The target is an ABM domain-containing protein from Exophiala: MPIPVLVTVYPESDKVSRVEELVKWVTEEVRKNEPAVSDYRSYEGRGDEPEHTVFMIFFHIENEEELHKRKSLPHHQHIAKVTDEEQLMRRPLKYVVLNGLTQWSR

The starting binder is a nanobody, numbered sequentially along its chain: QVQLQESGGGLVQAGGSLRLSCAASAAISGYYTGGWYRQAPGKERAAAAAAWGSGKTWAADSVKGRFTISRDNAKNTVYLQMNSLKPEDTAVYYCAAAESIFGPLDYWGQGTQVTVSS

All structures and binding effects described here are inferred by computation, and none has been measured.

## Design 1: two aromatic residues

What happens when the starting nanobody, our first reference, receives Tyr31Lys + Trp52Tyr? It becomes far less likely to bind, by the model, and no reliable pose emerges. In the reference, Tyr31 lies against the target's Ala80 and Lys81, while Trp52 covers Asp84, Arg91 and Pro92. A lysine might be repelled by Lys81, and a tyrosine offers less surface than tryptophan, but the two effects cannot be separated.

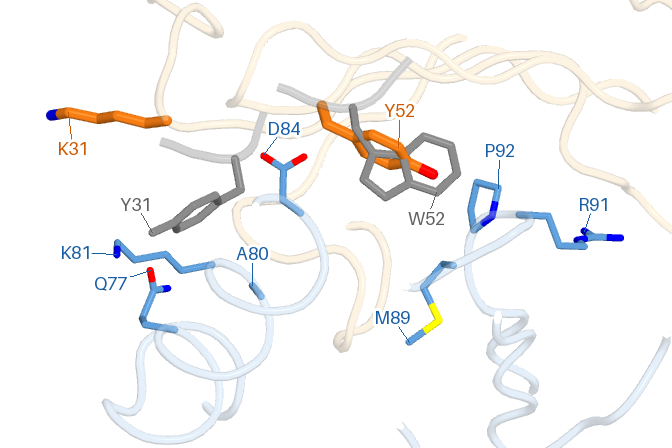
Trp52Tyr and Tyr31Lys near the target's Lys81, Asp84 and Pro92, with old side chains in gray, new ones in orange and target residues in blue. In every panel, a dashed line is a polar contact in that particular model; the text goes by what most predictions agree on, which may be fewer bonds.

## Design 2: glutamine and valine

How does Tyr31Gln + Phe102Val compare? Predicted binding is about the same, so the reference stays. Gln31 keeps the tyrosine's contacts with the target's Ala80 and Lys81. Val102 touches Ile79 and Leu93, as phenylalanine does, and adds His76, Ala80 and a backbone hydrogen bond to Tyr95. These may compensate for its smaller size.

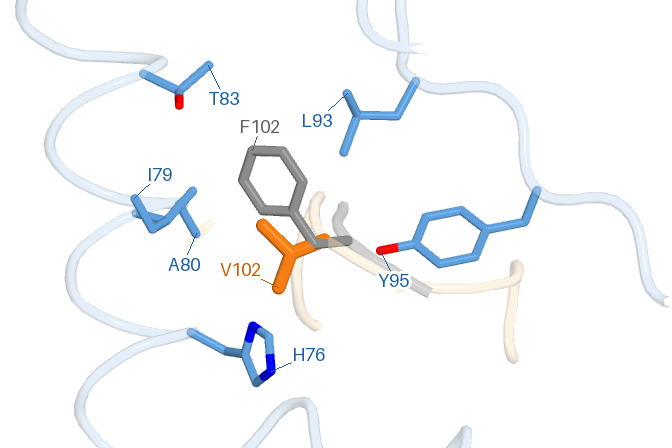
Phe102Val beside the target's His76, Ile79, Ala80, Leu93 and Tyr95.

## Design 3: aliphatic side chains

What does Trp58Leu + Asp106Val do? Predicted affinity decreases sharply, and the model cannot place the binder with confidence. The reference rests Trp58 on the target's Arg91 and Pro92 and pairs Asp106 with Lys71 in a salt bridge. Leucine has no flat ring and valine no charge, so either loss could be responsible.

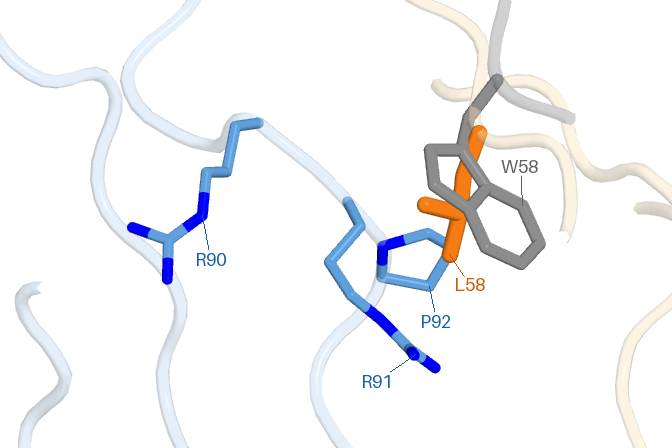
Trp58Leu, laid onto the reference's pose, beside the target's Arg90, Arg91 and Pro92.

## Design 4: neighbors in CDR3

How does the binder fare with Ile101Pro + Phe102Trp? The modelled interface improves, and this design becomes the reference. Ile101 only grazes the target's Leu93, whereas Pro101 sits against Ala80 and Thr83. Trp102 retains Ile79 and Leu93, reaches Val9 and Met89, and both touches and hydrogen-bonds to Thr83. The larger ring probably fills this mostly hydrophobic pocket better, and proline may steady the loop, though the credit belongs to the pair.

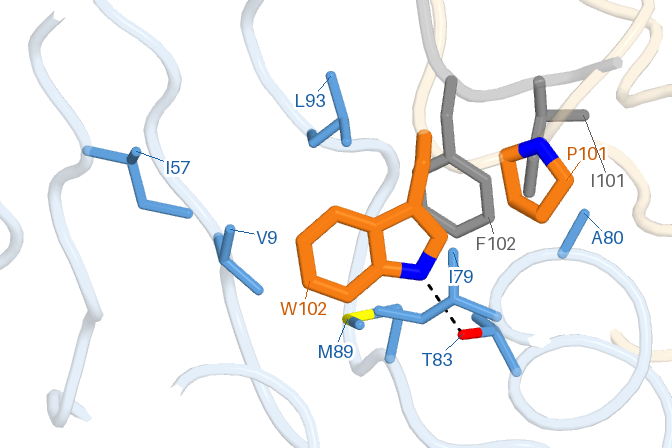
Phe102Trp and Ile101Pro among the target's Val9, Ile79, Ala80, Thr83, Met89 and Leu93.

## Design 5: changes in CDR1 and CDR2

What follows from Tyr32Arg + Gly34Leu + Trp58Tyr? Predicted affinity increases, and all three mutations enter the reference. Tyr32 has no stable contact, but Arg32 lies along the target's Ala80, Lys81 and Asp84, a patch that the binder's Tyr31 gives up. It also forms a salt bridge with Asp84, a plausible source of the gain. Tyr58 preserves the ring contact with Arg91 and Pro92, and position 34 makes no lasting contact before or after.

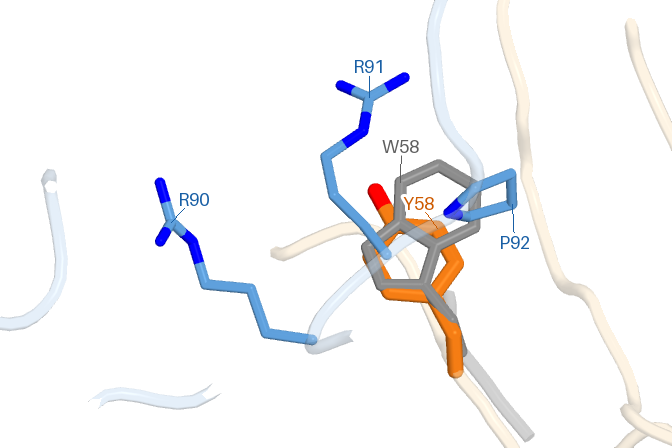
Trp58Tyr next to the target's Arg90, Arg91 and Pro92.

## Design 6: leucine and methionine

What is the effect of Thr33Leu + Leu105Met? Predicted binding is stronger, making this the new reference. Neither original residue holds a steady contact. Leu33 now meets the target's Pro92, adding nonpolar surface where the binder's Trp52 and Tyr58 already gather, while Met105 only brushes the target's His68. The leucine looks the likelier contributor, but it is never tested alone.

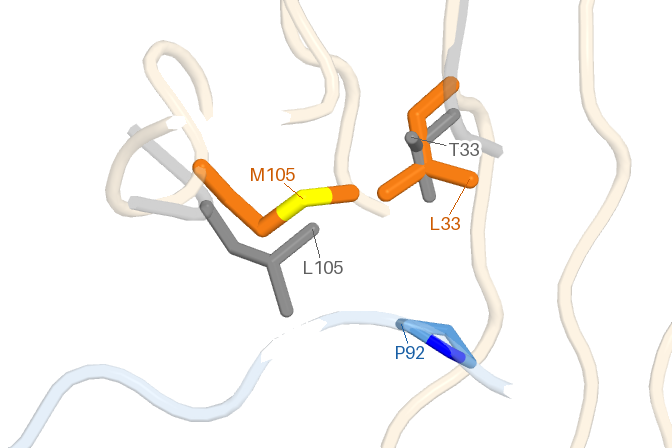
Thr33Leu and Leu105Met, shown with the target's Pro92.

## Design 7: three polar positions

Where does Arg32Glu + Ser54Asn + Asp106Ser lead? The modelled interface deteriorates severely. Glu32 loses the salt bridge to the target's Asp84 and brings a like charge to that area. Ser106 gives up both the salt bridge to Lys71 and a hydrogen bond to His68. Asn54 keeps most of serine's links to Asp84, dropping one hydrogen bond, so the broken charge pairs seem the larger cost.

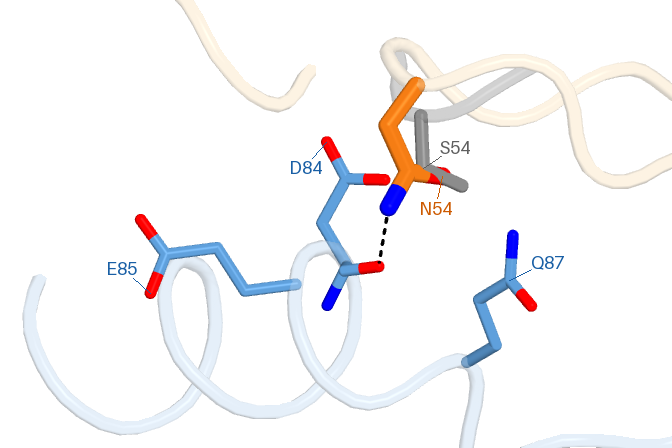
Ser54Asn near the target's Asp84, Glu85 and Gln87.

## Design 8: a pair of histidines

How does the model respond to Trp52His + Ser100His? Predicted binding is much weaker. His100 extends serine's contact with the target's Lys71 to His76 and Ala80, and hydrogen-bonds to the Lys71 backbone. His52, however, scarcely reaches Asp84 and leaves Arg91 and Pro92. Losing the broad tryptophan face probably outweighs the additions, a reminder that new contacts need not make a better design.

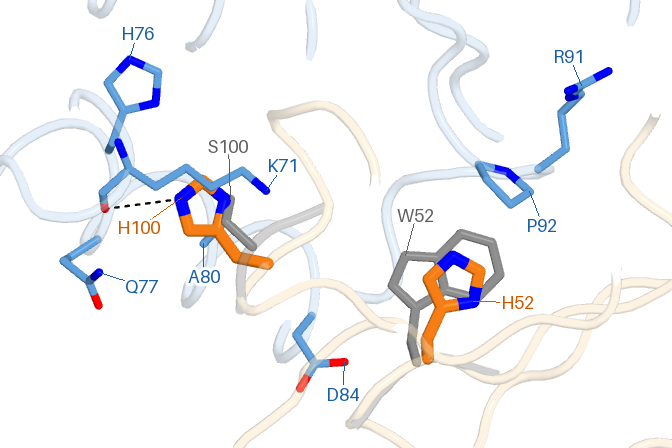
Ser100His and Trp52His with the target's Lys71, His76, Ala80, Asp84, Arg91 and Pro92.

## Design 9: isoleucine and two hydroxyls

What comes of Arg32Ile + Ala98Ser + Ser100Thr? Predicted affinity decreases steeply. Ile32 keeps none of arginine's contacts with the target's Ala80, Lys81 and Asp84. Ser98 loses only a faint touch on Lys71, and Thr100 still lies against that lysine. The missing arginine is the likeliest cause, as in design 7, although the binder's Gly103 also loses its backbone hydrogen bond to the target's Tyr95.

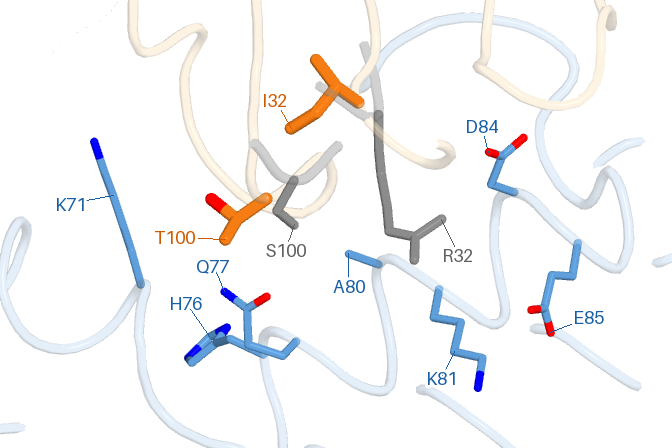
Arg32Ile and Ser100Thr near the target's Lys71, Ala80, Lys81 and Asp84.

## Design 10: shorter side chains

Does Lys56Ser + Trp102Val change the picture? This design is less likely to bind, by the model. Ser56 still touches the target's Gln87 but lacks lysine's salt bridge to Glu12 and hydrogen bond to the Met89 backbone. Val102 stays by Ile79 and Thr83 while losing Val9, Met89 and Leu93. Valine appears tolerated in design 2, but there it replaces phenylalanine; here it must stand in for the more far-reaching tryptophan.

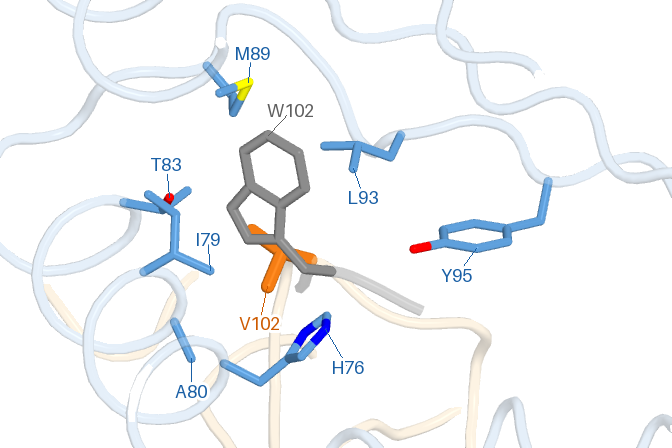
Trp102Val amid the target's Ile79, Ala80, Thr83, Met89, Leu93 and Tyr95.

## Design 11: two rings in CDR3

What results from Trp102Leu + Pro104Gly? The modelled interface deteriorates. Leu102 touches only the target's His76 and Ile79, leaving most of the pocket. Pro104 nestles against Leu67, His68 and Tyr95 and makes a backbone hydrogen bond to Lys71, whereas Gly104 merely skims the surface. Both mutations remove packing, and glycine may also loosen the loop.

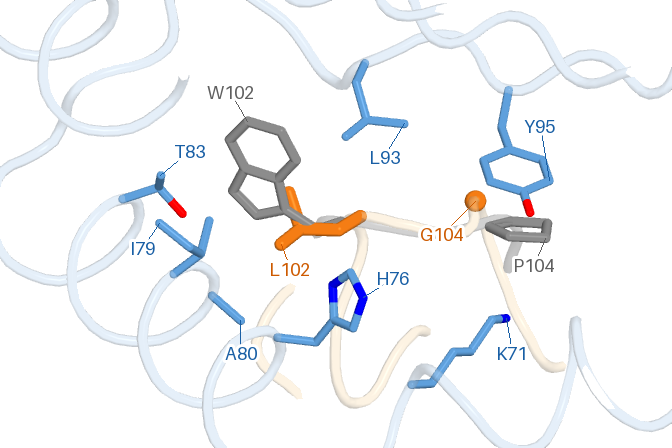
Trp102Leu and Pro104Gly near the target's Lys71, His76, Ile79, Leu93 and Tyr95.

## Design 12: moving a proline

What if the proline shifts one place, through Gly103Pro + Pro104Ser? Predicted binding is weaker. Pro103 touches the target's Val7 and Tyr95, but glycine's backbone hydrogen bond to Tyr95 is gone, perhaps because proline has no amide hydrogen to donate. Ser104 keeps the bond to Lys71 yet leaves Leu67 and His68. The binder's Trp102 also loses its hydrogen bond to the target's Thr83, suggesting that the disturbance spreads along the loop.

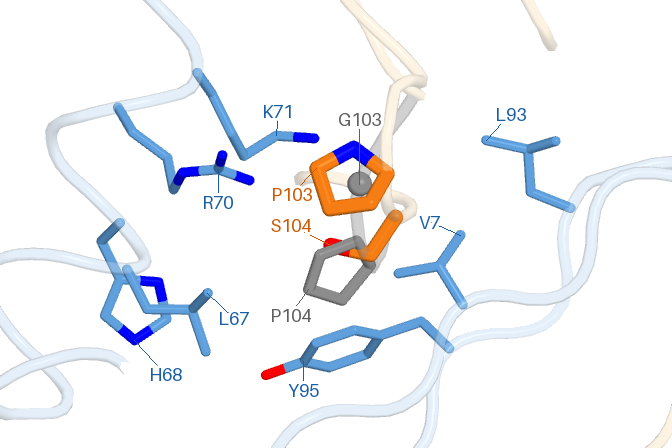
Pro104Ser and Gly103Pro beside the target's Val7, Leu67, His68, Lys71 and Tyr95.

## Design 13: introducing charges

What happens with Trp52Glu + Gly103Lys? The nanobody is much less likely to bind, by the model, which finds no dependable arrangement for the complex. Glutamate would replace a broad ring with a negative charge near the target's Asp84. Lysine would put a long, positive side chain where glycine bonds to Tyr95, close to Lys71. Both are plausible problems, but neither can be confirmed without a pose.

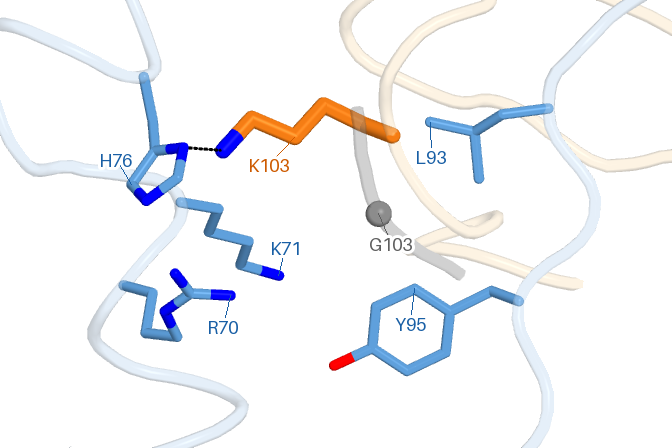
Gly103Lys near the target's Arg70, Lys71, His76 and Tyr95.

## Design 14: aromatics and a glycine

How does Tyr58Trp + Ser100Tyr + Pro101Gly perform? Predicted affinity decreases. Trp58 touches the target's Arg91 and Pro92 just as tyrosine does, and Tyr100, like serine, contacts only Lys71. Gly101 trades proline's packing on Ala80 and Thr83 for glancing contacts. CDR3 seems to settle differently: Trp102 reaches further target residues, but Gly103 loses its bond to the target's Tyr95 and Pro104 leaves Leu67 and His68.

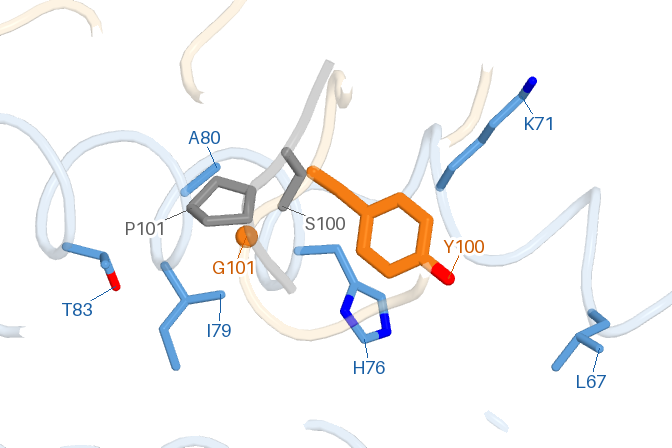
Ser100Tyr and Pro101Gly with the target's Lys71, Ile79, Ala80 and Thr83.

## Design 15: histidine and methionine

What does the model make of Gly53His + Trp102Met? Predicted binding is weaker. Gly53 makes a backbone hydrogen bond to the target's Asp84, which His53 hardly touches. Met102 keeps much of tryptophan's packing, on Ile79, Thr83, Met89 and Leu93, but misses Val9 and the hydrogen bond to Thr83. Hydrophobic character alone may not be enough here, though the histidine could also explain the decline.

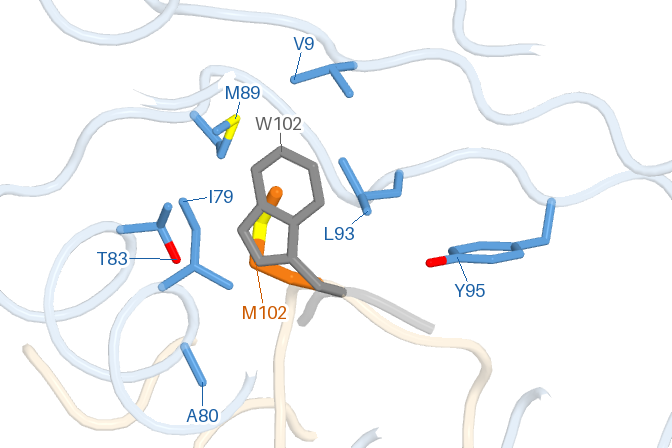
Trp102Met among the target's Val9, Ile79, Thr83, Met89 and Leu93.

## Design 16: flexible nonpolar side chains

What is the outcome of Pro101Met + Trp102Leu? The modelled interface deteriorates markedly. Met101 keeps the target's Thr83 but loses Ala80, and Leu102 again reaches only His76 and Ile79. Further along the binder, Gly103 and Asp106 lose their hydrogen bonds to the target's Tyr95 and His68, respectively. The proline and tryptophan may therefore help position the whole loop.

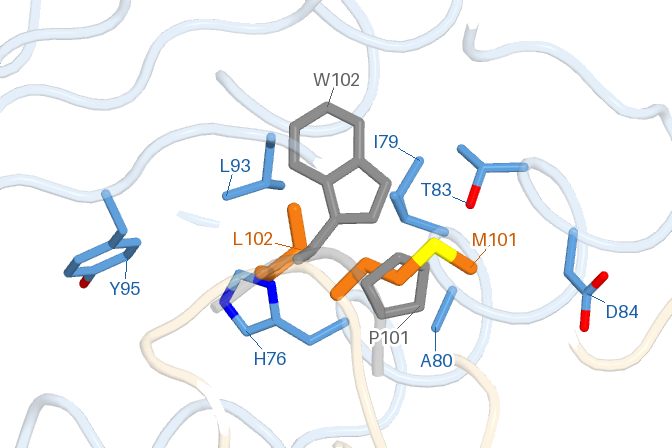
Trp102Leu and Pro101Met beside the target's His76, Ile79, Ala80 and Thr83.

## Design 17: the smallest residues

What do the subtle mutations Ser100Gly + Gly103Ala produce? Predicted affinity decreases. Gly100 no longer rests on the target's Lys71, and Ala103 lacks the backbone hydrogen bond to Tyr95. The binder's Glu99 gains a salt bridge to Lys71, but Pro104 loses its hydrogen bond to that residue. Even a methyl group at 103 may be unwelcome, although the change at 100 could share the blame.

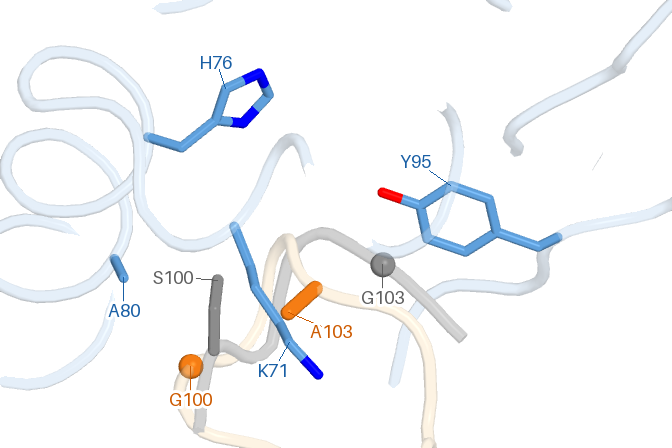
Gly103Ala and Ser100Gly near the target's Lys71, His76, Ala80 and Tyr95.

## What the target wants from a binder

Design 6 is the best overall, carrying Tyr32Arg + Thr33Leu + Gly34Leu + Trp58Tyr + Ile101Pro + Phe102Trp + Leu105Met. Its interface is modelled with confidence, and its predicted binding is far stronger than the starting nanobody's.

Its sequence is: QVQLQESGGGLVQAGGSLRLSCAASAAISGYRLLGWYRQAPGKERAAAAAAWGSGKTYAADSVKGRFTISRDNAKNTVYLQMNSLKPEDTAVYYCAAAESPWGPMDYWGQGTQVTVSS

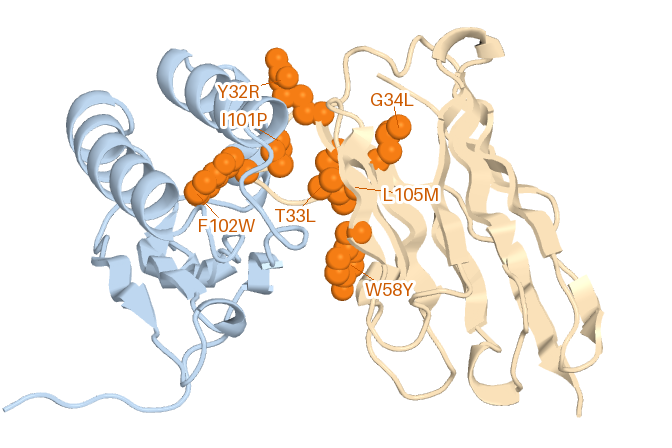
The whole complex of design 6, with the target in pale blue, the binder in pale orange and side chains that differ from the start as orange spheres.

The predictions favor a large aromatic residue in the target's pocket of Val9, Ile79, Thr83, Met89 and Leu93, best supplied here by the binder's Trp102. Around it, they favor Pro101 against the target's Ala80 and Thr83, Gly103 bonding through its backbone to Tyr95, and Pro104 against Leu67 and His68. The target's Arg91 and Pro92 suit flat rings, namely the binder's Trp52 and Tyr58, with Leu33 adding nonpolar contact on Pro92.

Among polar groups, the model prefers complementary charges: binder Arg32 with target Asp84, binder Lys56 with target Glu12, and binder Asp106 with target Lys71. The binder's small Gly53 and Ser54 add hydrogen bonds to Asp84.

The predictions argue against shrinking either tryptophan, removing those charge pairs, replacing the CDR3 prolines, or giving positions 53 and 103 a side chain. Because every design changes several residues together, these preferences are inferred from patterns across designs, and none is established for a single mutation.